Reading an Antibody Interface on a Flagellar FlbD Family Protein

Target, a flagellar FlbD family protein from Eubacteriales (possibly one domain of it): MIHRGGINRLYDKKRSIAMIHLTRLNNEEFVINCKQIERIESIPESNIVLVSGKHYVVKESVEEIIDRVIEFHAEIQARVQKKNG

Starting antibody, heavy and light variable domains: VH: QVQLVQSGAEVKKPGASVKVSCKASGYTFTESPISWVRQAPGQGIEWMGWIFPPFVVTNYAQKVQGRVTMTTDRSTSTAYMDLRSLRSDDTAVYYCARNPVRDFSSSPSRNALEVWGQGTTVTVSS VL: DVVMTQSPLSLPVTLGQPASISCRSSQSLVHSNGNTYLNWFQQRPGQSPRRLIYKVSNRASGVPDRFSGSGSGTDFTLKISRVEAEDVGFYYCMQSSHKPYTFGGGTKVEIK

This is the structural model for those sequences.
């Protein structure tokens, strides 16, 4: 059985709702807190720059990254509404 | 009420710059992309690009690449489109528009522009 | 860039009669994720555009059921089953499957 790098760091779908899952160019998977993102550039791969100054070049397109951030925010709002109901 | 209210009409000379504002209200500003499009007189609609308010977006339409900068000010819930080195063919009505945030069945950033500003007329003439 | 071609450019209609607008793309609008991002907008005289249809056939919130969209691949149609006076204006198709997002040239609908 081949151990794949980064697989042990995968959140299941339920946990990844709280943070966004991304893939480095070497196929290593990781998660970041989307609140830490300062900017995203396309050069031509997506370069995520954090408020700390740290950079990540990822395989996901800018649209995919934005969609994941939007989906994270929508999930939080849905949880708040259920709790108030 | 979700609203996008844009700055007033501008008259500019070729070579100048224009900065159009788009103030959002009635929703959480950071939850949805803001797109910019323009419509030249008697012509169709041209997409210019979009920005997601928590971040800076550097992906613009090629026709305006190098001349456009899209920014936001989260403290005022305002998006900006700055177009430099104006030419007469930049004369148009400029619109901001917001993507929907509740369509989970597909890519939210690719969904159609749901809420539109009233438009800002920019006239570039000698 | 994906070219979006609408026909007709001008569509005079009689009140209460159906109207049909065609939109053709220069390449398939089926995205690698399986969705087709073909949208329809209405622009009434003096107003901002309004979303009518998204993802080919889904009506936007508040859009009357007399509006319907259909099509696949490169050929798409917007239909108005019974034209009302408020339907006067320009209609645009738009694709967001490929960057940059592109619009059709528009179809002017007017009452004859």
């Amino acid at each position: 059985m081949i151990h794949r790098g980064g697989i042990n760091r995968l959140y299941d779908k339920k946990r990844s709702i709280a943070m966004i899952h991304l893939t480095r160019l070497n196929n290593e998977e990781f998660v970041i807190n989307c609140k830490q993102i300062e900017r995203i550039e396309s050069i031509p791969e997506s370069n995520i720059v954090l408020v700390s100054g740290k950079h990540y070049v990822v395989k996901e397109s800018v649209e995919e990254i934005i969609d994941r951030v939007i989906e994270f925010h929508a999930e939080i709002q849905a949880r708040v509404q259920k709790k108030n109901g | 009420q979700v609203q996008l209210v844009q700055s007033g009409a501008e008259v500019k000379k070729p070579g100048a710059s224009v900065k159009v504002s788009c103030k959002a209200s009635g929703y959480t500003f950071t939850e949805s992309p803001i797109s910019w499009v323009r419509q030249a007189p008697g012509q169709g609609i041209e997409w210019m690009g979009w920005i997601f308010p928590p971040f800076v977006v550097t992906n613009y339409a090629q026709k305006v690449q190098g001349r456009v900068t899209m920014t936001t000010d989260r403290s005022t819930s305002t998006a900006y489109m700055d177009l430099r080195s104006l030419r007469s063919d930049d004369t148009a009505v400029y619109y901001c528009a917001r993507n929907p945030v509740r369509d989970f069945s597909s890519s939210p950033s690719r969904n159609a522009l749901e809420v539109w500003g009233q438009g800002t007329t920019v006239t570039v003439s000698s | 860039d994906v070219v979006m071609t609408q026909s007709p450019l001008s569509l005079p209609v009689t009140l209460g009669q159906p109207a049909s607008i065609s939109c053709r793309s220069s390449q398939s609008l089926v995205h690698s994720n399986g969705n087709t991002y073909l949208n329809w907008f209405q622009q009434r005289p003096g107003q901002s555009p309004r979303r009518l249809i998204y993802k080919v056939s889904n009506r936007a919130s508040g859009v009357p059921d007399r509006f319907s969209g259909s099509g696949s691949g490169t050929d798409f149609t917007l239909k108005i089953s019974r034209v009302e006076a408020e339907d006067v204006g320009f209609y645009y198709c738009m694709q967001s499957s490929h960057k940059p997002y592109t619009f059709g040239g528009g179809t002017k609908v007017e009452i004859k």

The structures and the outcomes below are all computed, not measured, and could be wrong. Residues are numbered sequentially along each chain, not by an antibody scheme.

The site joins a target strand edge, around I37, R39 and I40, to a helix carrying E63, I66, D67, V69, I70 and A74. It is a greasy surface dotted with acids. In the starting design, heavy W50, F52 and F55 from CDR-H2 cover the greasy part, heavy P33 from CDR-H1 meets I70, and the CDR-H3 loop runs along the helix near D67 and A74. Light K99 forms a salt bridge with E63. Each mutant below is compared with the baseline, the best design so far.

1. Problem: The first mutant combines heavy W50→N, P54→N and V101→I. W50 packs against target E63 and I66, P54 lightly touches I37 and E38, and V101 grazes A74. Can a small polar side chain stand in for the tryptophan?
Solution: The calculation disfavors this mutant, and the baseline stays. Its modelled placement is too uncertain to read new contacts. A likely factor is the loss of a large aromatic surface over I66, though three edits came together.

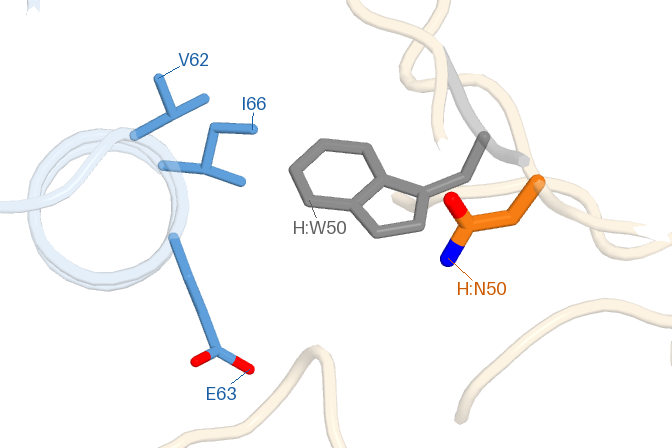
Heavy W50→N, with target V62, E63 and I66; old side chain gray, new one orange, target residues blue. These views use one predicted model apiece and draw its polar contacts as dashes; a bond that most other predictions lack is treated as absent in the text.

2. Problem: Now take heavy F55→L, F104→L and S109→D. F55 packs on target I37, I40, I66 and V69, and F104 on A74. S109 hydrogen-bonds to D67 through both its side chain and its backbone. What happens when two rings shrink and an acid arrives?
Solution: Disfavored again, so nothing is carried forward. No dependable pose emerges for the mutant. One plausible reason is charge: an aspartate at 109 would face the acidic D67. The shares of the three edits cannot be separated.

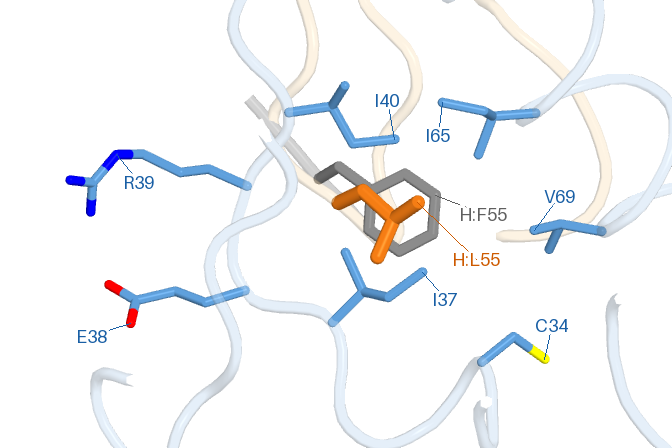
Heavy F55→L, laid onto the earlier design's pose, with target C34, I37, E38, R39, I40, I65 and V69.

3. Problem: A single edit comes next, heavy P33→L in CDR-H1. The proline packs on target I70. Does a longer, more flexible nonpolar side chain suit this spot?
Solution: The calculation favors it, and L33 enters the baseline. Yet the modelled leucine makes only light contact with I66 and I70, so the contacts do not explain the gain. Leucine's nonpolar character at least fits these neighbors.

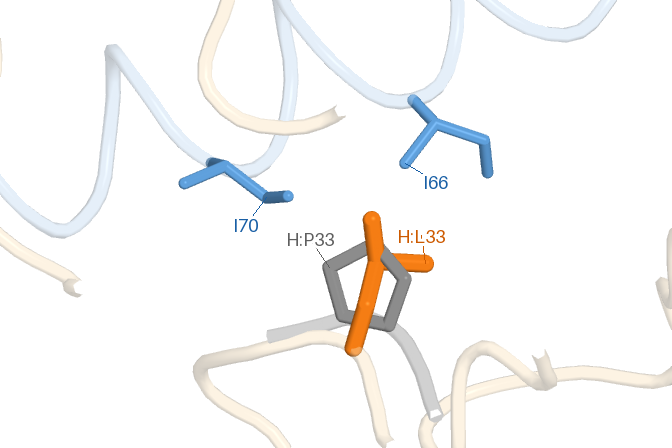
Heavy P33→L, with target I66 and I70.

4. Problem: This mutant carries heavy F55→Y, R102→G and S106→G. F55 packs on target I37, E38, I40, I66 and V69. R102 brushes A74, Q77 and Q81, while S106 lies near E71. What might one added hydroxyl and two glycines do?
Solution: Favored, and all three edits join the baseline. Y55 still packs on I37, I40, I66 and V69, and its side chain now hydrogen-bonds to the backbone of C34. Heavy V57 loses its packing on I66. The new polar contact may help, but the glycines could also contribute.

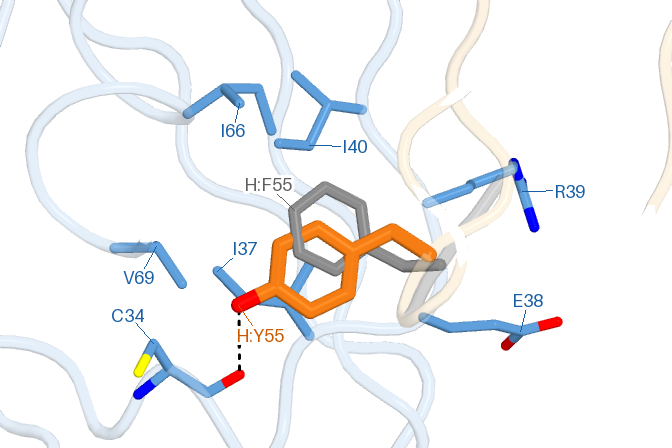
Heavy F55→Y, with target C34, I37, E38, R39, I40, I66 and V69.

5. Problem: Heavy E31→D is tried alone. E31, in CDR-H1, lightly touches target I70 and Q77. The charge stays and the side chain shortens. Does length matter here?
Solution: The calculation comes down against the edit, leaving E31 in the baseline. D31 makes similar light contacts and adds H73, but the salt bridge between heavy R110 and target E63 disappears from the model. That loss may account for the result, although how this edit would cause it is unclear.

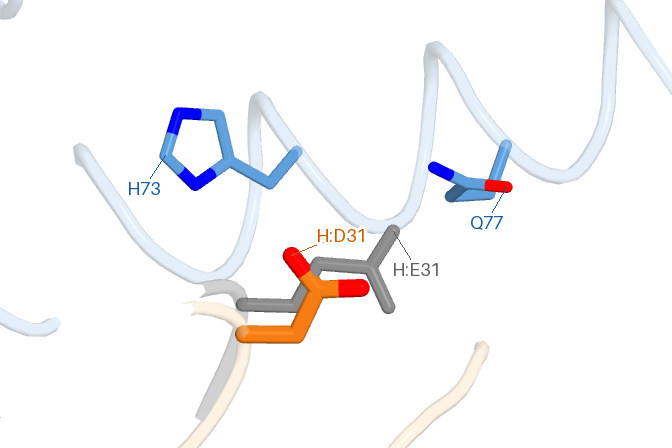
Heavy E31→D, with target H73 and Q77.

6. Problem: Consider heavy V56→D, V57→T and G106→P together. V56 packs on target R39 and pairs backbone to backbone with E38 and I40. V57 packs on I40, and G106 lies near E71. Can the loop afford to disturb that pairing?
Solution: The mutant is favored, and its three edits become part of the baseline. D56 has no steady target contact, T57 packs on I66, and P106 stays close to E71. Heavy S107 also loses a hydrogen bond to D67. With more contacts lost than gained, the interface does not explain the improvement.

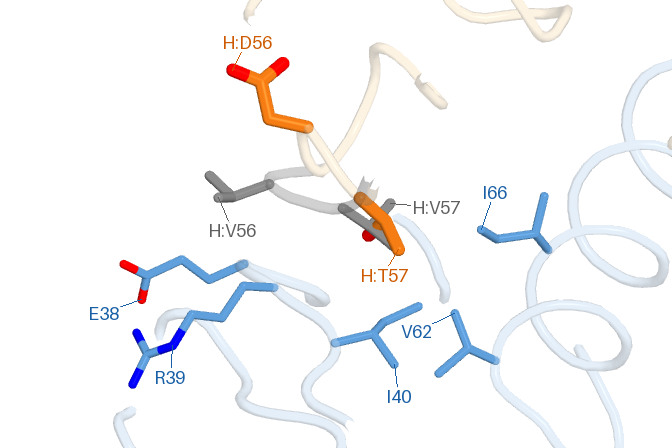
Heavy V57→T and V56→D, with target E38, R39, I40, V62 and I66.

7. Problem: Heavy Y55→F returns the earlier ring, alongside P106→S and P108→Y. Y55 hydrogen-bonds through its side chain to the backbone of target C34 and packs on I37, E38, I40 and V69. P106 is near E71, and P108 packs on D67, I70 and E71. Is the hydroxyl at 55 dispensable?
Solution: This is strongly disfavored, and the baseline is unchanged. F55 keeps I37, I40 and V69 but loses the bond to C34, a possible contributor. Y108 gains hydrogen bonds to D67, through its backbone, and to E71, so added polar contacts do not rescue the mutant. Heavy L33 shifts from I70 to I66, and S109 packs on E63.

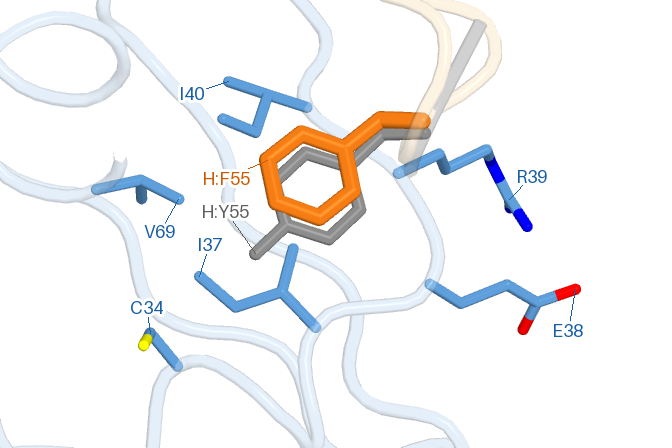
Heavy Y55→F, with target C34, I37, E38, R39, I40 and V69.

8. Problem: Three CDR-H3 edits arrive at once: heavy F104→P, S109→A and R110→I. F104 packs on target E71, A74, E75 and A78. S109 hydrogen-bonds to E63 and D67, and R110 forms a salt bridge with E63. How much does this stretch carry?
Solution: A large loss is predicted, and the baseline holds. The new contacts cannot be read with confidence. Isoleucine cannot supply arginine's positive charge opposite E63, and alanine cannot replace serine's hydroxyl, so lost polar partners are a reasonable suspicion.

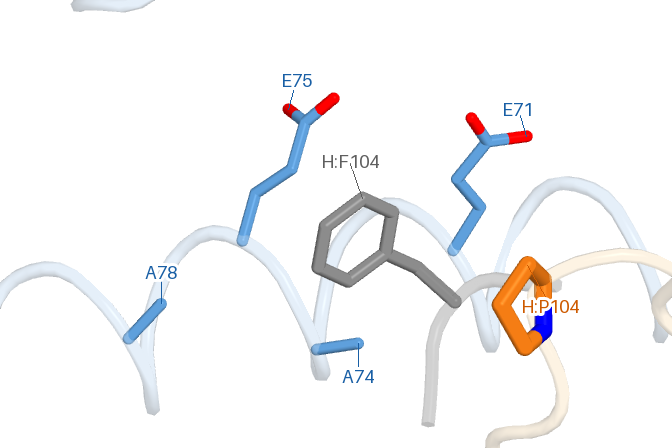
Heavy F104→P, with target E71, A74, E75 and A78.

9. Problem: Next come heavy T30→S, Y55→D and S105→T. T30 skims target H73 and S105 skims E71. Y55 has its side-chain bond to the C34 backbone and its packing on I37, E38, I40 and V69. Can a small acid hold the tyrosine's place?
Solution: The calculation strongly disfavors the mutant, which is dropped. Its pose is unresolved. Aspartate puts a charge where an aromatic ring met mostly greasy residues, a likely liability, while the two milder edits remain untested on their own.

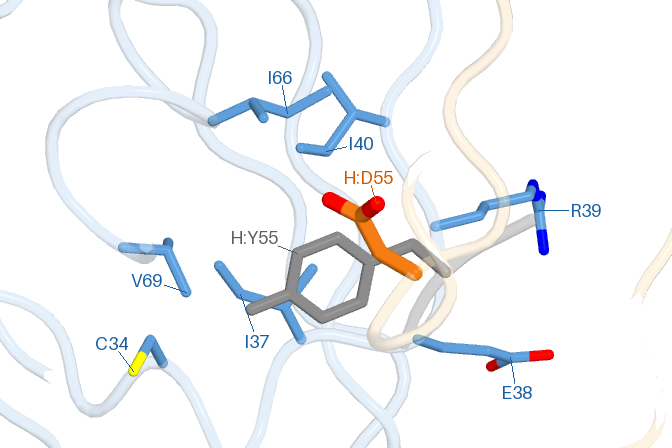
Heavy Y55→D, laid onto the earlier design's pose, with target C34, I37, E38, R39, I40, I66 and V69.

10. Problem: Heavy V101→P is a lone edit near the start of CDR-H3. V101 has no steady contact with the target. Is such a position free to change?
Solution: Far from it: the edit is strongly disfavored, and V101 stays. P101 makes no steady contact either, so the interface offers no direct explanation. Proline restricts the backbone, which may disturb the loop.

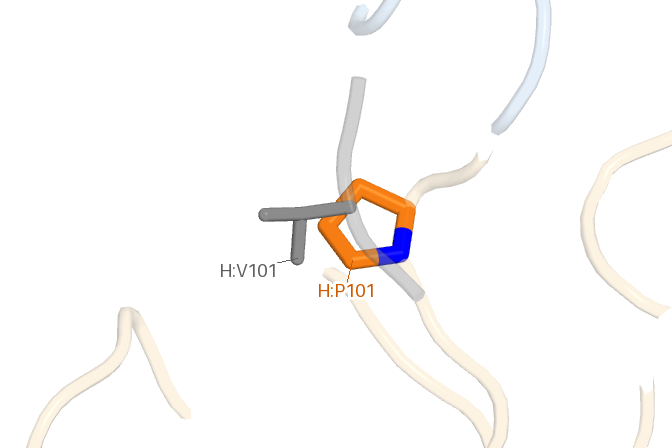
Heavy V101→P, with no target residue close enough to be drawn.

11. Problem: Heavy S32→L, also alone, places a greasy side chain in CDR-H1 where the serine has no steady target contact. Could it reach the hydrophobic patch?
Solution: It does, but only to graze I70, and the edit is disfavored. S32 remains in the baseline. Light K99 gains packing on E63 and light Y101 a hydrogen bond to it, while heavy F104 loses A74 and heavy S109 loses its bond to E63. Those CDR-H3 losses may outweigh the gains.

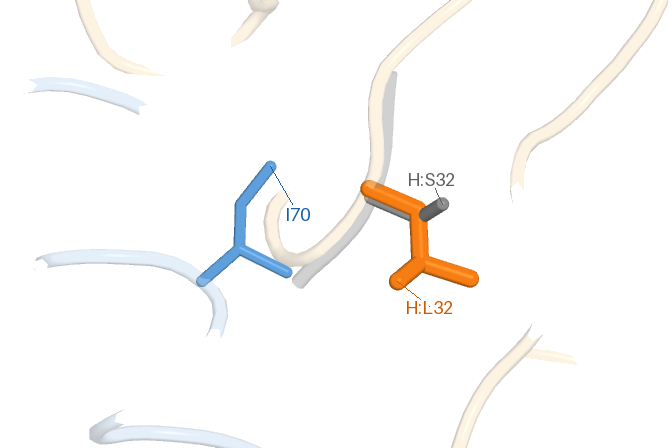
Heavy S32→L, with target I70.

12. Problem: This mutant has heavy F52→M, D103→E and S105→R. F52 packs on target I66, V69 and I70. D103 sits lightly by A74, and S105 by E71. Is a flexible nonpolar chain as good as a ring?
Solution: Strongly disfavored, so the baseline keeps its phenylalanine. The model gives no trustworthy new contacts. Methionine is nonpolar but lacks the ring, which may matter; the accompanying edits blur the verdict.

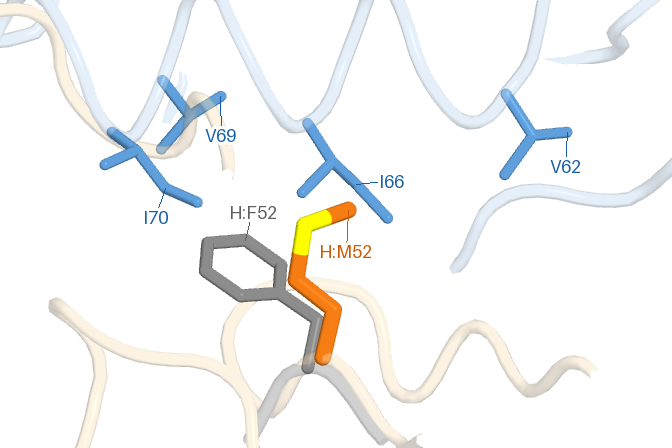
Heavy F52→M, laid onto the earlier design's pose, with target V62, I66, V69 and I70.

13. Problem: Heavy Y55→M, S107→K and S109→R bring two positive charges toward an acidic helix. Y55 bonds to the C34 backbone and packs on target I37, E38, I40 and V69. S107 bonds to E71 through its backbone, and S109 to E63 and D67. Do the added charges pay?
Solution: The predicted answer is a clear no, with a large drop, and the edits are discarded. The pose is not reliable. Favorable charge is evidently not enough here; the bulk added at 109 or the loss of the tyrosine may be to blame.

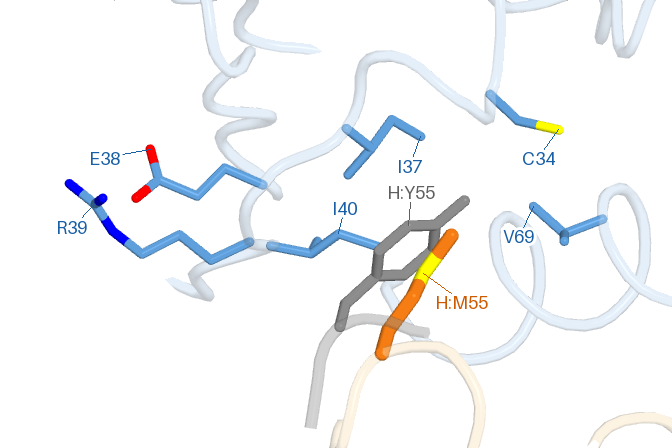
Heavy Y55→M, with target C34, I37, E38, R39, I40 and V69.

14. Problem: Heavy E31→D returns with Y55→A and R110→K. E31 now packs on target H73, Y55 keeps its C34 bond and its packing, and R110 pairs with E63. Lysine preserves the charge, but alanine removes nearly all of the tyrosine. What results?
Solution: The calculation strongly disfavors the combination, and the baseline stands. Its contacts are left undetermined. The missing ring at 55 is a sensible suspect, but this test cannot say whether lysine could replace R110.

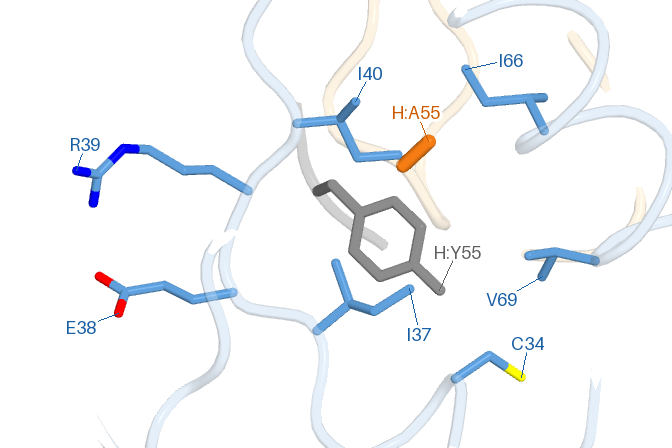
Heavy Y55→A, laid onto the earlier design's pose, with target C34, I37, E38, R39, I40, I66 and V69.

15. Problem: Heavy F52→H, Y55→D and R110→S alter both rings and the salt bridge. F52 covers target I66, V69 and I70; Y55 covers the strand side and bonds to C34; R110 pairs with E63. Can more polar side chains serve?
Solution: Again the mutant is strongly disfavored and set aside, without a settled pose. Greater polarity against a greasy surface, together with the lost positive charge, is a plausible cause.

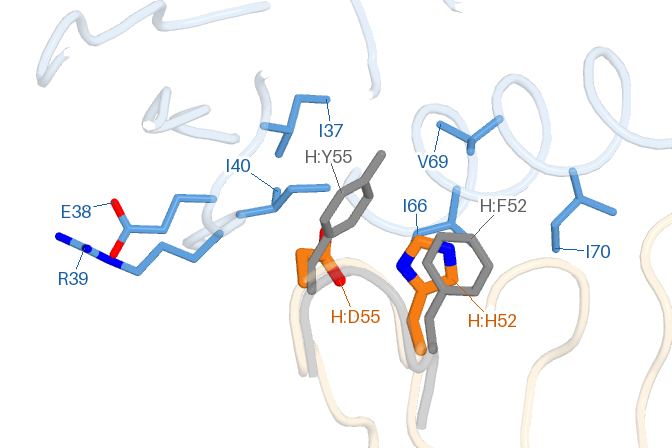
Heavy Y55→D and F52→H, laid onto the earlier design's pose, with target I37, E38, R39, I40, I66, V69 and I70.

16. Problem: Heavy F52→Y keeps the ring and adds a hydroxyl, beside D103→N and P108→V. F52 packs on target I66, V69 and I70, D103 touches A74, and P108 packs on D67, I70 and E71. Does position 52 accept what position 55 accepted?
Solution: Not in this company: the mutant is strongly disfavored, and the baseline persists. New contacts are unresolved. F52's neighbors are all nonpolar, so a hydroxyl may be unwelcome, but the other edits leave this open.

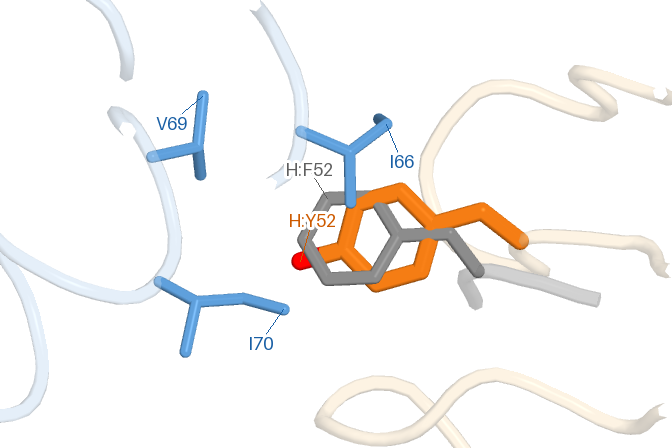
Heavy F52→Y, with target I66, V69 and I70.

17. Problem: Heavy S32→L and V101→P, each already seen alone, are joined by P106→G. S32 and V101 have no steady target contact, and P106 lies near E71. Does the combination behave like its parts?
Solution: It does not. The calculation favors the trio, which enters the baseline. L32 grazes I70, P101 still touches nothing steadily, and G106 stays near E71. Heavy F104 gains a backbone hydrogen bond to E71, though D103 now sits close to that residue with like charge. Flexible glycine may let the loop adapt, but P106→G was never tested alone here.

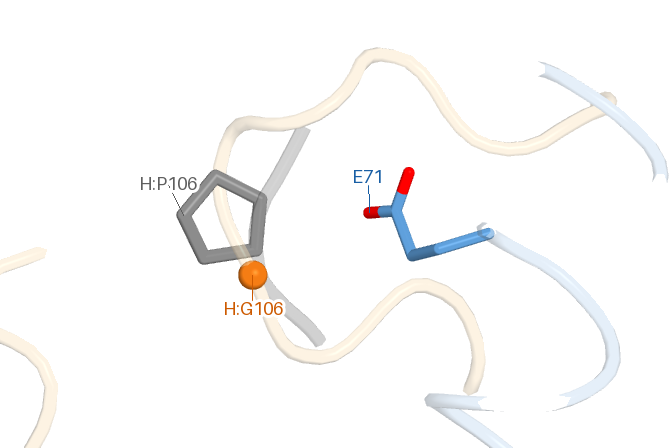
Heavy P106→G, with target E71.

This last mutant is the overall best, and the calculation favors it by a large margin over the starting antibody.

Final design, heavy and light variable domains: VH: QVQLVQSGAEVKKPGASVKVSCKASGYTFTELLISWVRQAPGQGIEWMGWIFPPYDTTNYAQKVQGRVTMTTDRSTSTAYMDLRSLRSDDTAVYYCARNPPGDFSGSPSRNALEVWGQGTTVTVSS VL: DVVMTQSPLSLPVTLGQPASISCRSSQSLVHSNGNTYLNWFQQRPGQSPRRLIYKVSNRASGVPDRFSGSGSGTDFTLKISRVEAEDVGFYYCMQSSHKPYTFGGGTKVEIK

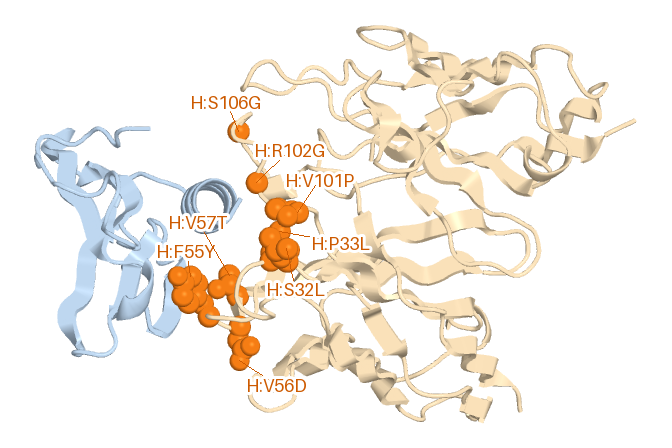
The whole final complex, target pale blue and binder pale orange, with side chains that differ from the start as orange spheres.

What this target wants from a binder

The predictions favor aromatic rings over the greasy surface. Heavy F52 covers target I66, V69 and I70; methionine, histidine and tyrosine there all came with strong losses, though never alone. At heavy 55, tyrosine packs on I37 and I40 and bonds to the C34 backbone. Mutants with phenylalanine, methionine, alanine or aspartate in its place fared far worse, always with other edits. Heavy W50 over I66 and F104 by A74 and E75 also look worth keeping, on thinner evidence.

Around the acids, the predictions favor positive charge at heavy R110 and light K99, both paired with E63, and a small polar serine at heavy 109, near E63 and D67. Aspartate, alanine and arginine at 109 all appeared in disfavored mutants. Heavy P108, against D67, I70 and E71, is best left alone on present evidence.

In CDR-H1, the single edits favor leucine at 33 and glutamate over aspartate at 31. Heavy 32, 101 and 106 should be judged together: leucine at 32 and proline at 101 were disfavored singly but favored alongside glycine at 106. What the predictions advise against is trimming the central rings, placing acids beside E63 and D67, and assuming that a residue without target contacts is free to change.